# Reading an Antibody Interface on a Bacterial Killer Protein

The target is Killer protein from Pseudomonadota, and the sequence shown may be one domain of it. The binder is an antibody Fv, made of a heavy and a light variable domain. Both the structures and the verdicts on binding in this handout are computed, and none has been measured at the bench.

Target sequence: MIKKFRHKGLKRFFDDPRYTDKRGISAIIADRLIVILDALDTIEKAEEMDIVGLYFHGLKGQRKGEYSVRVTGNWRITWRMDGNDVIDLNLEDYH

Starting design: VH: QVQLQESGPGLVAPSQSLSITCTVSGFDLSIYVVNWVRQPPGKGLEWLGMILNSKFQLYNSALKSRLSISKDNSKSQVFLKMNSLHTDDTARYYCARVSRSQLGYWGQGTTLTVSS VL: DIVLTQSPASLSASVGETVTITCRASGNIDGELAWYQQKQGKSPQLLVYSASNLEDGVPSRFSGSGSGTQYSLKINSLQPEDFGSYYCQHYNVLRLTFGGGTKLEIK

Co-folded model of the target and the binder:
């Protein structure tokens, strides 16, 4: 389950069961976020997010222990695992 | 070594239901995602859906009312069920495993014929 | 949803020729496109991902290119083993769509 967010707009978007509160979220990526967030809320291991087109990988160096998937373009979701739970969920723009 | 093998009934009458089993080996089904793809005779590939776990599956939007995908990790099996079959559902059915975020491993496929 | 249109539907060429197969998307897909080869009687095999990246083990005579709505697969110096069908595939948020296919026949 998703337990903790680092991104407040993403938390607000996820906490709305209709995904209608898009404050702090780009409308262009919202549909992709819905599906990725729904998947993340069901996993128990980060590696389950190795899904077609998501470019799942573990981060290196000072971000070791974080995981990343591609939303679209330069946008990424990153997170850590705490047991079976998703924590530190963030939405990042990789320029 | 990664292997996927489909098995199904071969021939089914219209309006009946289909059940196809994908039996896998050489990988942990609780981690790796499996997709279903079909190919009608002489035609192209059509994605049917995928299963992540018991709580998350996605389906081809045109077919989702008739499709169900499930799995049993302890038996290394993924199941495709399709209801209300038509002759247009005649196809070769494949299961495929994700590798490096792509469909890298495919079964040999199994043929379903829907005919009265 | 995105529709992928491949052209030509069928193509005949001789060994040693260079051929190009195209895939057009009904909207901008931002390079989120893969190419698969399917030899007769066999399962599909991944050739190219992210429009231009070759899968491991794919010969360098294959190349993918394109952006926006227009993409191409090019085969330089066609070999007998390249006979078969080629499919483009778009991946949008865990959902997959295939093009209609291009059948490549050797003269």
């Amino acid at each position: 389950m998703i337990k903790k967010f680092r991104h407040k707009g993403l938390k607000r978007f996820f906490d709305d069961p209709r995904y209608t509160d898009k404050r702090g979220i780009s409308a262009i990526i919202a549909d992709r976020l819905i599906v990725i967030l729904d998947a993340l809320d069901t996993i128990e291991k980060a590696e389950e997010m190795d899904i077609v087109g998501l470019y799942f990988h573990g981060l290196k160096g000072q971000r070791k222990g974080e995981y990343s998937v591609r939303v679209t373009g330069n946008w990424r979701i990153t997170w850590r695992m705490d047991g079976n739970d998703v924590i530190d969920l963030n939405l990042e723009d990789y320029h | 070594q990664v292997q996927l093998q489909e098995s199904g009934p071969g021939l089914v009458a219209p309006s009946q239901s289909l059940s196809i089993t994908c039996t896998v080996s050489g990988f942990d089904l609780s981690i790796y995602v499996v997709n279903w793809v079909r190919q009608p005779p002489g035609k192209g590939l059509e994605w049917l859906g995928m299963i992540l776990n018991s709580k998350f599956q996605l389906y081809n939007s045109a077919l989702k009312s008739r499709l169900s995908i499930s799995k049993d990790n302890s038996k290394s099996q993924v199941f495709l069920k399709m209801n209300s079959l038509h002759t247009d559902d005649t196809a070769r059915y494949y299961c495929a495993r994700v590798s490096r975020s792509q469909l890298g491993y495919w079964g040999q496929g199994t043929t379903l014929t829907v005919s009265s | 949803d995105i529709v992928l249109t491949q052209s030509p539907a069928s193509l005949s060429a001789s060994v040693g020729e260079t051929v190009t197969i195209t895939c057009r998307a009904s909207g901008n897909i931002d390079g989120e496109l893969a190419w698969y080869q399917q030899k007769q009687g066999k399962s599909p095999q991944l050739l190219v991902y992210s429009a231009s990246n070759l899968e491991d083990g794919v010969p360098s005579r294959f190349s993918g290119s394109g952006s926006g709505t227009q993409y191409s697969l090019k085969i330089n110096s066609l070999q007998p083993e390249d006979f078969g069908s080629y499919y483009c595939q778009h991946y949008n948020v865990l959902r997959l769509t295939f093009g209609g296919g291009t059948k490549l026949e050797i003269k």

Residues are numbered sequentially along each chain as shown, not by an antibody numbering scheme. The prefix H: marks the binder's heavy chain and L: its light chain; residues of the target are always called target residues.

The site combines helical residues, such as target Arg32, Val35, Ala39, Thr42 and Glu48, with strand residue Arg70 and a loop running from target Asp50 to Phe56. It therefore offers greasy patches, exposed backbone and charges of both signs. In the starting model, the heavy chain covers the helices and much of the loop, while the light chain sits over target Arg32, Val35, Val52, Tyr55 and Arg70. The starting design is the first current lead, and each candidate is compared with the lead of its moment.

## H:Leu52Arg, H:Leu58Tyr, H:Arg100Leu and L:Asn92Asp

Q: Two mutations fall in CDR-H2, one in CDR-H3 and one in CDR-L3. What happens when H:Leu52Arg, H:Leu58Tyr, H:Arg100Leu and L:Asn92Asp arrive together?

A: Predicted affinity decreases sharply, and the current lead stays. In the lead, H:Leu52 lies against target Ala39, Glu48 and Ile51, while the other three residues make only slight contact. The candidate cannot be placed convincingly on the target, so its new contacts cannot be read. Putting a charged arginine where leucine meets nonpolar surface may be part of the problem, but the four mutations are not separated.

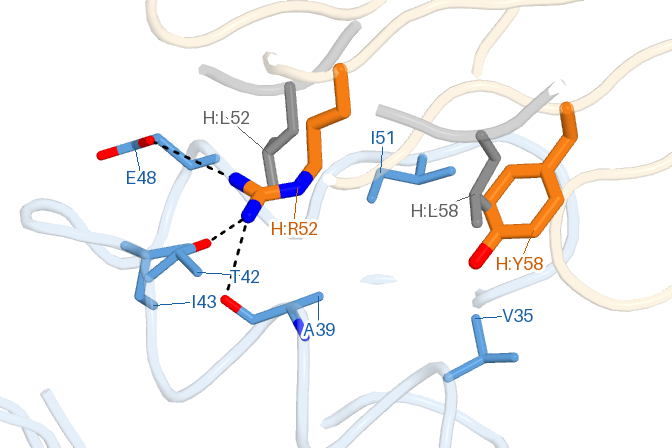
Close-up of H:Leu52Arg and H:Leu58Tyr, with the old side chains in gray, the new ones in orange, and target residues Val35, Ala39, Thr42, Ile43, Glu48 and Ile51 in blue. In every panel, a dashed line is a polar contact in that particular model; a bond that most other predictions lack is treated as absent in the text.

## L:Val93Trp

Q: L:Val93 is a small nonpolar residue in CDR-L3. Does the much larger aromatic ring of L:Val93Trp change the outcome?

A: There is no meaningful change in predicted affinity, and the lead is kept. Valine rests on target Arg32 and Val35; tryptophan keeps Arg32 but trades Val35 for target Asp31. One contact replaces another, which probably explains the balance.

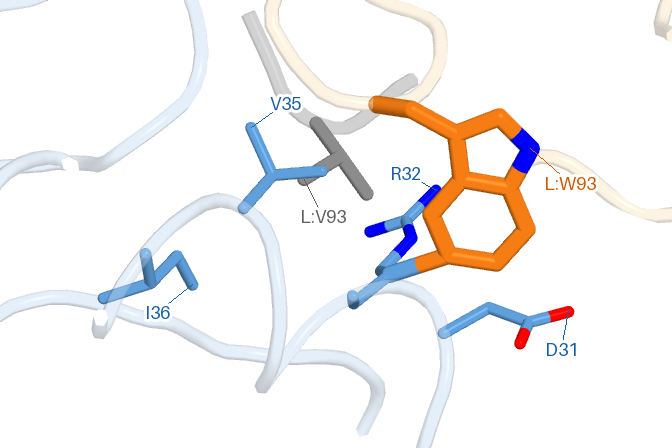
Close-up of L:Val93Trp beside target residues Asp31, Arg32, Val35 and Ile36.

## H:Lys55Arg

Q: H:Lys55 sits in CDR-H2. H:Lys55Arg keeps the positive charge but changes the group that carries it. Does that matter?

A: Predicted affinity increases, and this candidate becomes the current lead. Lysine only packs against target Thr42, whereas arginine packs there and also hydrogen-bonds to that residue's backbone. Elsewhere, H:Ser101 gains a hydrogen bond to the backbone of target Phe56. Arginine's greater capacity for hydrogen bonding may contribute to the gain.

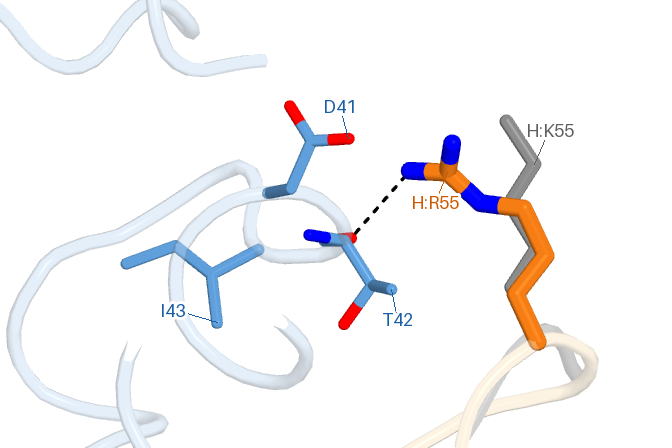
Close-up of H:Lys55Arg with target residues Asp41, Thr42 and Ile43.

## H:Asp28Ser

Q: H:Asp28 lies in CDR-H1 and carries a negative charge. What follows when H:Asp28Ser replaces it with a small, neutral, polar residue?

A: This mutation decreases predicted affinity, so the lead does not move. Aspartate makes a slight contact with target Lys45, and serine has no steady contact at all. H:Ile31 also loses its packing on Lys45, and H:Ser101 exchanges its hydrogen bonds to target Asp50 for packing on Tyr55. Losing a negative charge near a lysine is a likely contributor.

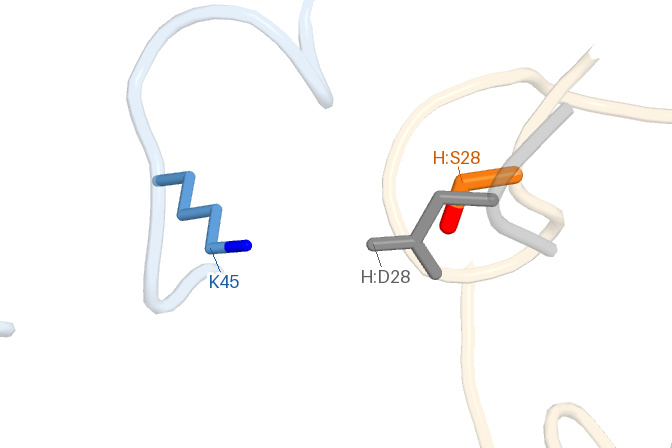
Close-up of H:Asp28Ser near target residue Lys45.

## H:Phe56Tyr, H:Leu103Ile, L:Gly31Ala and L:Tyr91Phe

Q: These four mutations are all conservative in size or character, and they touch CDR-H2, CDR-H3, CDR-L1 and CDR-L3. Do H:Phe56Tyr, H:Leu103Ile, L:Gly31Ala and L:Tyr91Phe add up to much?

A: They do: predicted affinity decreases by a large margin, and the lead remains. H:Tyr56 keeps the packing on target Asp38, Ala39 and Thr42 and even gains a hydrogen bond to the backbone of Val35. L:Phe91 still packs on target Val52 and Gly53 but gives up tyrosine's hydrogen bond to the Gly53 backbone. H:Ile103 loses leucine's packing on Val52, and L:Ala31 loses a slight contact with Tyr55. Further away, H:Ile31 comes off target Lys45 and Glu47. The lost nonpolar contact at H:103 may contribute, though the blame cannot be divided.

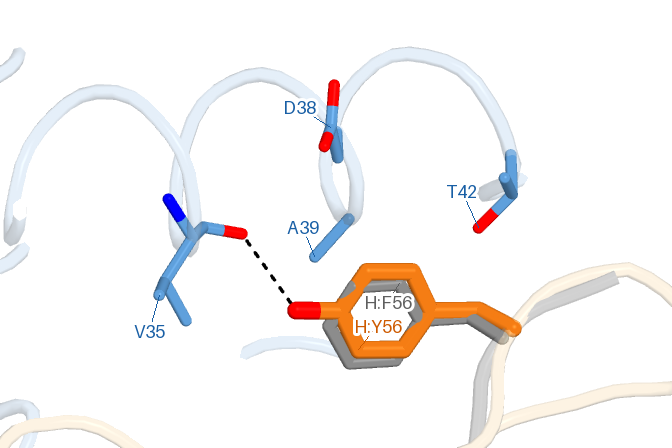
Close-up of H:Phe56Tyr with target residues Val35, Asp38, Ala39 and Thr42.

## H:Ile31Glu, H:Val33Tyr, H:Asn53Leu and H:Val98Ile

Q: All four mutations are in the heavy chain, across its three CDRs. How does the candidate with H:Ile31Glu, H:Val33Tyr, H:Asn53Leu and H:Val98Ile fare?

A: A large decrease in predicted affinity results, and the lead stays in place. In the lead, H:Ile31 packs on target Lys45 and Glu47, H:Asn53 hydrogen-bonds to Thr42, including its backbone, and H:Val98 packs on Asp50, Ile51 and Val52. H:Val33 adds only light contact. No trustworthy placement emerges for the candidate, so those contacts have no readable replacements. Leucine's side chain cannot form the hydrogen bonds of asparagine, a plausible cost within a mixed set.

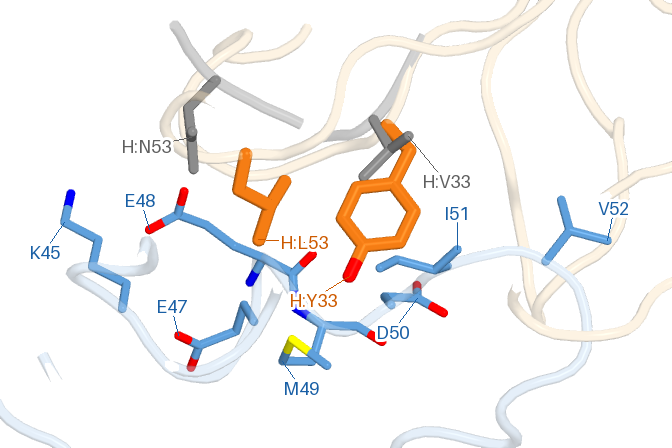
Close-up of H:Asn53Leu and H:Val33Tyr, with the variant laid onto the earlier design's pose and target residues Lys45, Glu47, Glu48, Met49, Asp50, Ile51 and Val52 drawn.

## H:Asn53Leu, H:Ser99Arg, L:Tyr91Arg and L:Leu96Pro

Q: H:Asn53Leu appears again, now with H:Ser99Arg in CDR-H3 and with L:Tyr91Arg and L:Leu96Pro in CDR-L3. What does this combination do?

A: Once more predicted affinity decreases greatly, leaving the current lead untouched. The lead uses H:Asn53 to hydrogen-bond with target Thr42, L:Tyr91 to cover Val52 and Gly53, and L:Leu96 to pack on Val52; H:Ser99 just grazes Asp50. The model again finds no reliable position for the candidate. A charged arginine in place of an aromatic ring over target Val52 may be unfavorable, but no single mutation is isolated.

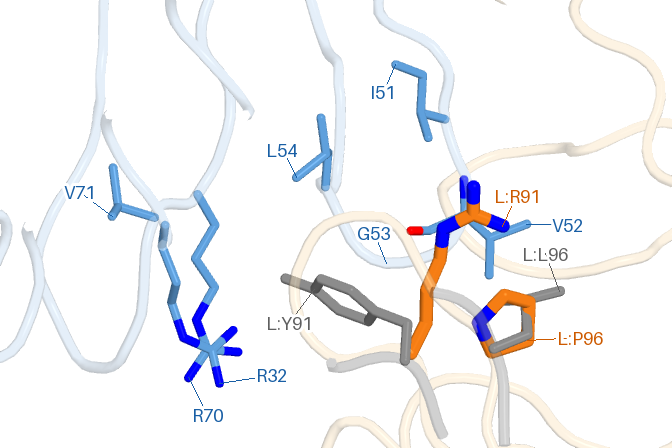
Close-up of L:Tyr91Arg and L:Leu96Pro, with the variant laid onto the earlier design's pose and target residues Arg32, Ile51, Val52, Gly53, Leu54, Arg70 and Val71 drawn.

## L:Glu32Gln

Q: L:Glu32 is in CDR-L1. L:Glu32Gln keeps nearly the same size but removes the negative charge. Is shape enough?

A: Predicted affinity decreases, so the lead is retained. Glutamate packs on target Arg70 and forms a salt bridge with it; glutamine makes only faint contact with Gly53, Tyr55 and Arg70. H:Val98 also loses packing on target Ile51, and H:Ser101 loses its hydrogen bond to the Phe56 backbone. The likely reason is the missing negative charge opposite an arginine.

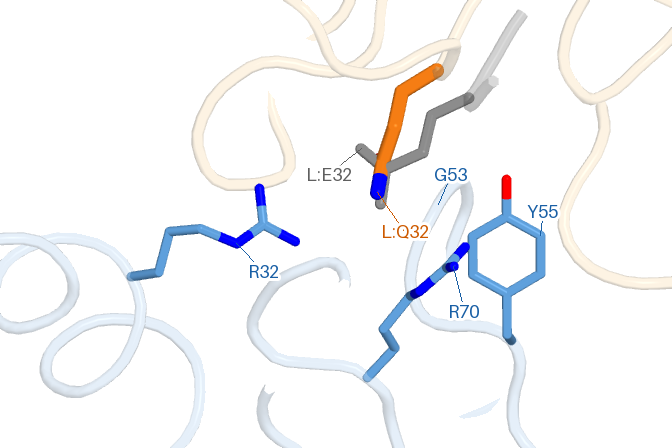
Close-up of L:Glu32Gln with target residues Arg32, Gly53, Tyr55 and Arg70.

## L:Glu55Ala

Q: L:Glu55 belongs to CDR-L2. What happens when L:Glu55Ala trims it to a small, uncharged side chain?

A: The outcome is a decrease in predicted affinity, and the lead holds. Neither glutamate nor alanine has a steady contact with the target, and L:Val93 even gains packing on target Arg32. The contacts do not explain this result.

## H:Asn35Ser

Q: H:Asn35, at the end of CDR-H1, is polar. H:Asn35Ser stays polar but is smaller. Is the swap neutral?

A: It is not: predicted affinity decreases, and the current lead stands. Asparagine touches target Val52 lightly, while serine has no steady contact. Around it, H:Ile31 loses target Lys45 and Glu47, and H:Val98 loses Asp50. Some contacts appear, including packing of H:Val33 on Ile51 and hydrogen bonds from L:Asp30 to Thr72 and from L:Asn92 to Arg32. The smaller side chain may support its surroundings less well, although the mixed contacts leave this uncertain.

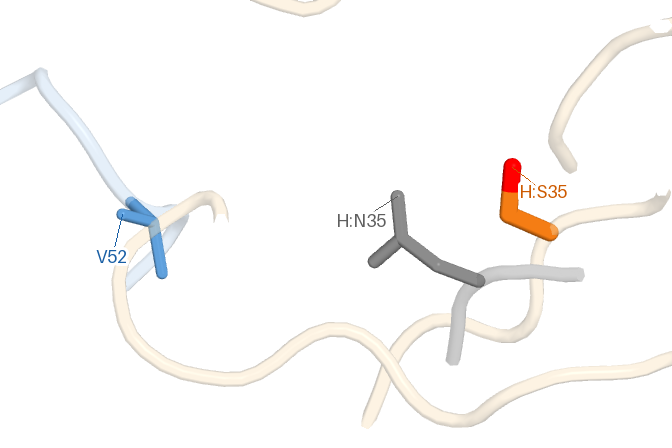
Close-up of H:Asn35Ser near target residue Val52.

## L:Leu94Gln

Q: L:Leu94 is a nonpolar residue in CDR-L3. What does the polar side chain of L:Leu94Gln do here?

A: Predicted affinity increases, and the candidate takes over as the current lead. Yet leucine packs on target Val35, Ile51 and Leu54, and glutamine keeps only Val35. The salt bridge between L:Glu32 and target Arg70 also disappears from the model. In partial exchange, neighboring L:Val93 gains packing on Arg32 and Leu54. The contact changes do not clearly account for the gain.

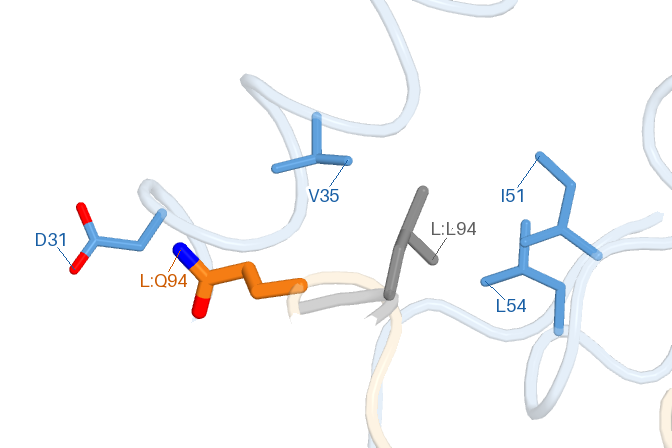
Close-up of L:Leu94Gln with target residues Asp31, Val35, Ile51 and Leu54.

## H:Tyr32Asn, H:Val33Thr, H:Gly104Leu and L:Tyr91Phe

Q: Two CDR-H1 mutations, one in CDR-H3 and one in CDR-L3 come together: H:Tyr32Asn, H:Val33Thr, H:Gly104Leu and L:Tyr91Phe. Where does the set lead?

A: To an increase in predicted affinity, which makes this candidate the current lead. H:Thr33 replaces valine's slight contacts with a hydrogen bond to the backbone of target Asp50. L:Phe91 gives up tyrosine's hydrogen bond to Tyr55 and its packing on Gly53, but keeps Val52 and adds Ile51. Positions H:32 and H:104 have no steady target contact before or after. L:Glu32 regains its salt bridge and packing with target Arg70, and H:Ile31 adds packing on Glu48. The new polar contact at H:33 may help, but the gain belongs to the set.

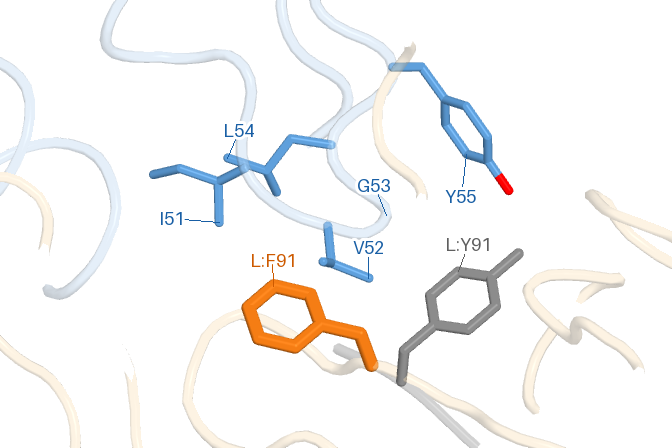
Close-up of L:Tyr91Phe with target residues Ile51, Val52, Gly53, Leu54 and Tyr55.

## L:Gln89Arg

Q: L:Gln89 sits in CDR-L3. Does the longer, positively charged side chain of L:Gln89Arg shift the balance?

A: Predicted affinity is essentially unchanged, and the lead is kept. Both side chains touch target Val52 only lightly. Several light-chain contacts with target Arg32 and Arg70 drop out of the model, including salt bridges from L:Glu32 and L:Asp30, while L:Glu32 gains packing on Gly53. Those losses would suggest a cost, so the contacts do not explain the level result.

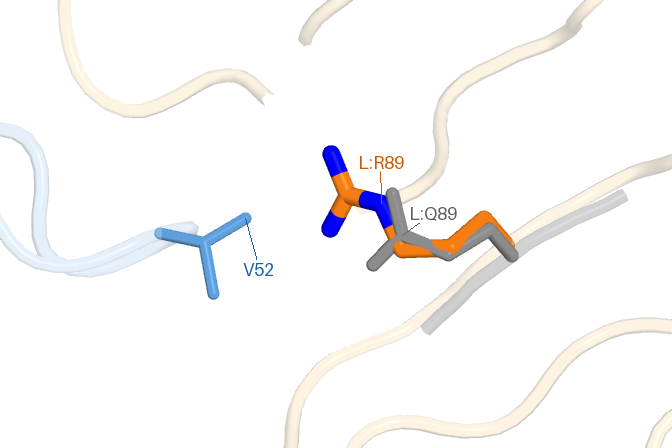
Close-up of L:Gln89Arg near target residue Val52.

## L:Ser50Thr

Q: L:Ser50 is in CDR-L2. L:Ser50Thr keeps the hydroxyl and adds a methyl group. Is the extra bulk noticed?

A: Predicted affinity stays about level, and so does the lead. Serine hydrogen-bonds to target Tyr55, but threonine has no steady contact, and L:Glu32 loses its modelled salt bridge and packing with Arg70. The hydrogen bond at L:50 is probably not a major contributor.

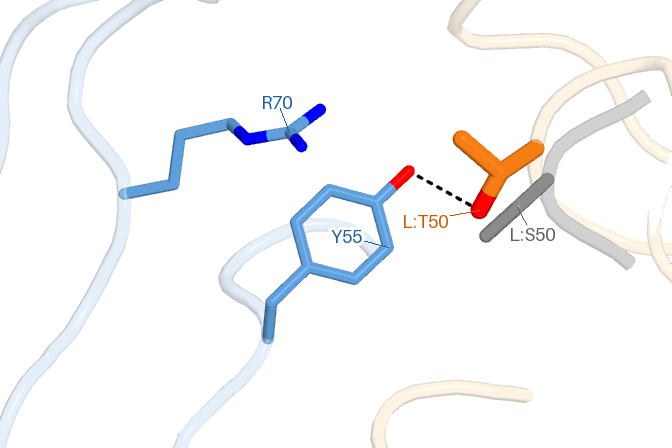
Close-up of L:Ser50Thr with target residues Tyr55 and Arg70.

## L:Gly31Phe

Q: L:Gly31 lies in CDR-L1 and has no side chain beyond hydrogen. Can the large aromatic group of L:Gly31Phe find something to hold?

A: No appreciable change in predicted affinity follows, and the lead is retained. Glycine only skims target Tyr55, and phenylalanine makes no steady contact. L:Glu32 loses its packing on Arg70. The added ring probably finds little to pair with.

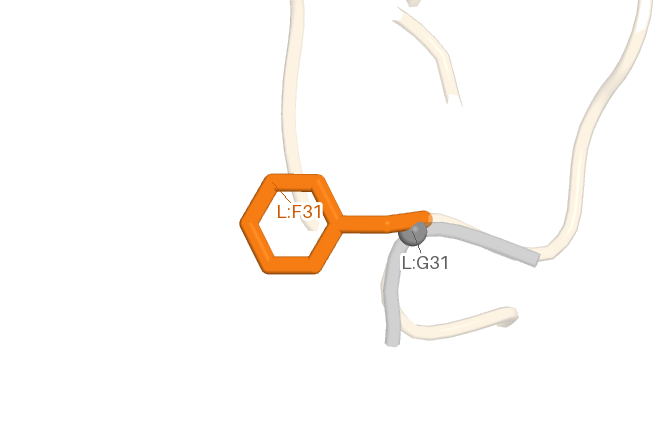
Close-up of L:Gly31Phe, where no target residue is close enough to be drawn.

## L:Val93Ile

Q: CDR-L3 position L:93 returns with a gentler mutation. Does the one extra carbon of L:Val93Ile count?

A: Predicted affinity remains about the same, and the lead stays. Valine and isoleucine both pack on target Arg32, Val35, Ile36 and Leu54. Two similar nonpolar side chains making the same contacts plausibly give the same result.

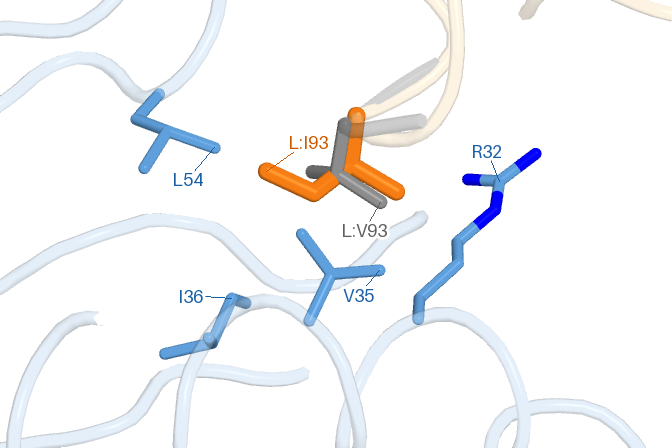
Close-up of L:Val93Ile with target residues Arg32, Val35, Ile36 and Leu54.

## H:Arg55Lys

Q: H:Arg55Lys restores the starting residue in CDR-H2, now within a changed design. Does the choice of positive side chain still matter?

A: Here it makes no clear difference to predicted affinity, and the lead keeps arginine. Both residues pack on target Thr42, and the hydrogen bond seen when arginine first appears is absent from the lead's model here. With that contact gone, the two similar charged side chains are plausibly equivalent.

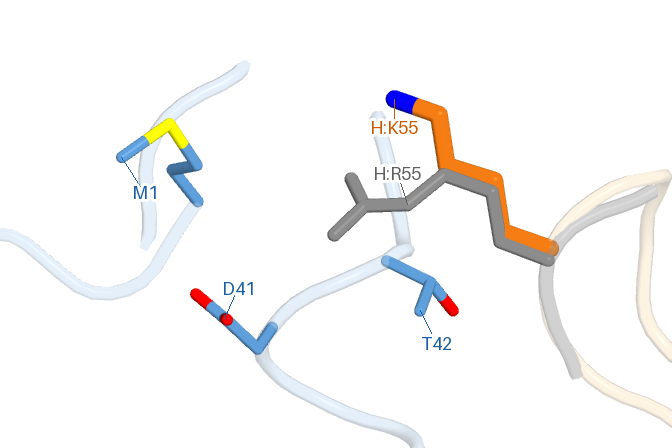
Close-up of H:Arg55Lys with target residues Met1, Asp41 and Thr42.

## L:Asp30Gln

Q: L:Asp30 is an acidic residue in CDR-L1. What happens when L:Asp30Gln removes its charge but leaves a longer polar side chain?

A: Predicted affinity shows no real change, and the current lead remains. Aspartate forms a salt bridge with target Arg70, and its backbone also hydrogen-bonds there. Glutamine loses both contacts but hydrogen-bonds to the backbone of target Gly73, which may offset the loss.

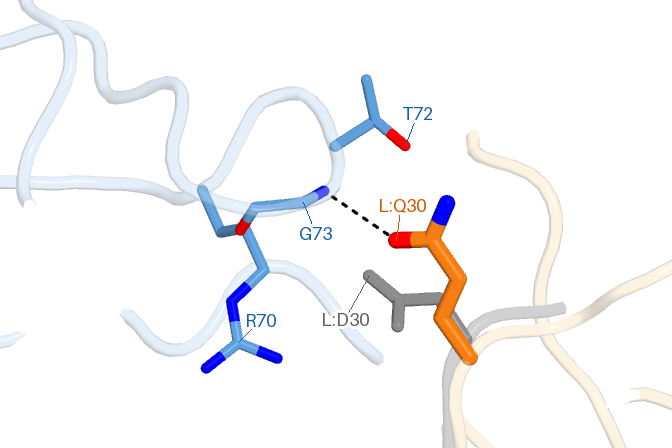
Close-up of L:Asp30Gln with target residues Arg70, Thr72 and Gly73.

## The Overall Best Design

The overall best is the candidate that brings in H:Tyr32Asn, H:Val33Thr, H:Gly104Leu and L:Tyr91Phe, on top of H:Lys55Arg and L:Leu94Gln. Its predicted affinity shows a large increase over the starting design, and its interface is modelled with confidence.

Final design: VH: QVQLQESGPGLVAPSQSLSITCTVSGFDLSINTVNWVRQPPGKGLEWLGMILNSRFQLYNSALKSRLSISKDNSKSQVFLKMNSLHTDDTARYYCARVSRSQLLYWGQGTTLTVSS VL: DIVLTQSPASLSASVGETVTITCRASGNIDGELAWYQQKQGKSPQLLVYSASNLEDGVPSRFSGSGSGTQYSLKINSLQPEDFGSYYCQHFNVQRLTFGGGTKLEIK

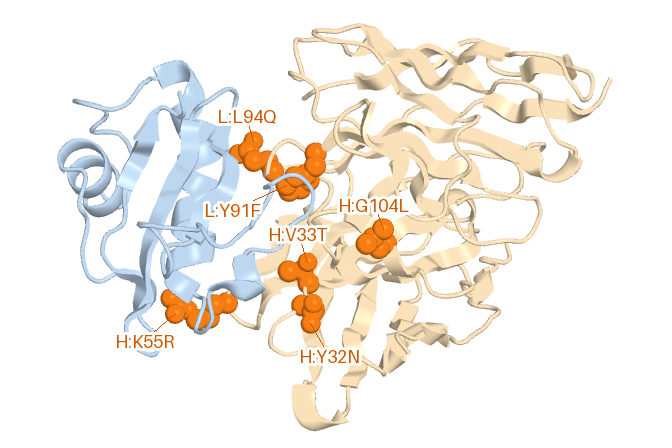
The whole final complex, with the target in pale blue, the binder in pale orange, and the side chains that differ from the start shown as orange spheres.

## What This Target Wants from a Binder

The predictions favor a nonpolar heavy-chain surface over the helices and the loop. H:Ile31, H:Met50, H:Leu52, H:Phe56, H:Val98 and H:Leu103 supply it in the final model. Charge at H:31 or H:52 appears only in candidates with large predicted decreases, so it is best avoided, though neither mutation is tested alone.

Polar contacts complement that surface. H:Asn53 hydrogen-bonds to target Thr42, H:Thr33 to the Asp50 backbone, and H:Ser101 to several loop residues. Leucine at H:53 occurs in two sharply weakened candidates, always with other mutations. H:Ser101 is never mutated, so its importance rests on its contacts alone.

On the light chain, the clearest need is a negative charge at L:32, facing target Arg32 and Arg70. Its modelled salt bridge comes and goes without a matching change in outcome, but removing the charge itself lowers predicted affinity. L:30 is more forgiving. An aromatic residue at L:91 suits target Val52, but phenylalanine there appears in both a weakened and an improved set, so its own effect is open.

L:93 accepts valine, isoleucine or tryptophan, and glutamine is favored over leucine at L:94. H:55 works with either arginine or lysine in the final setting, while L:31, L:50 and L:89 tolerate the single mutations tried. The predictions also favor keeping H:Asp28, H:Asn35 and L:Glu55, even though they make little or no direct contact: a residue need not touch the target to matter in the computed result.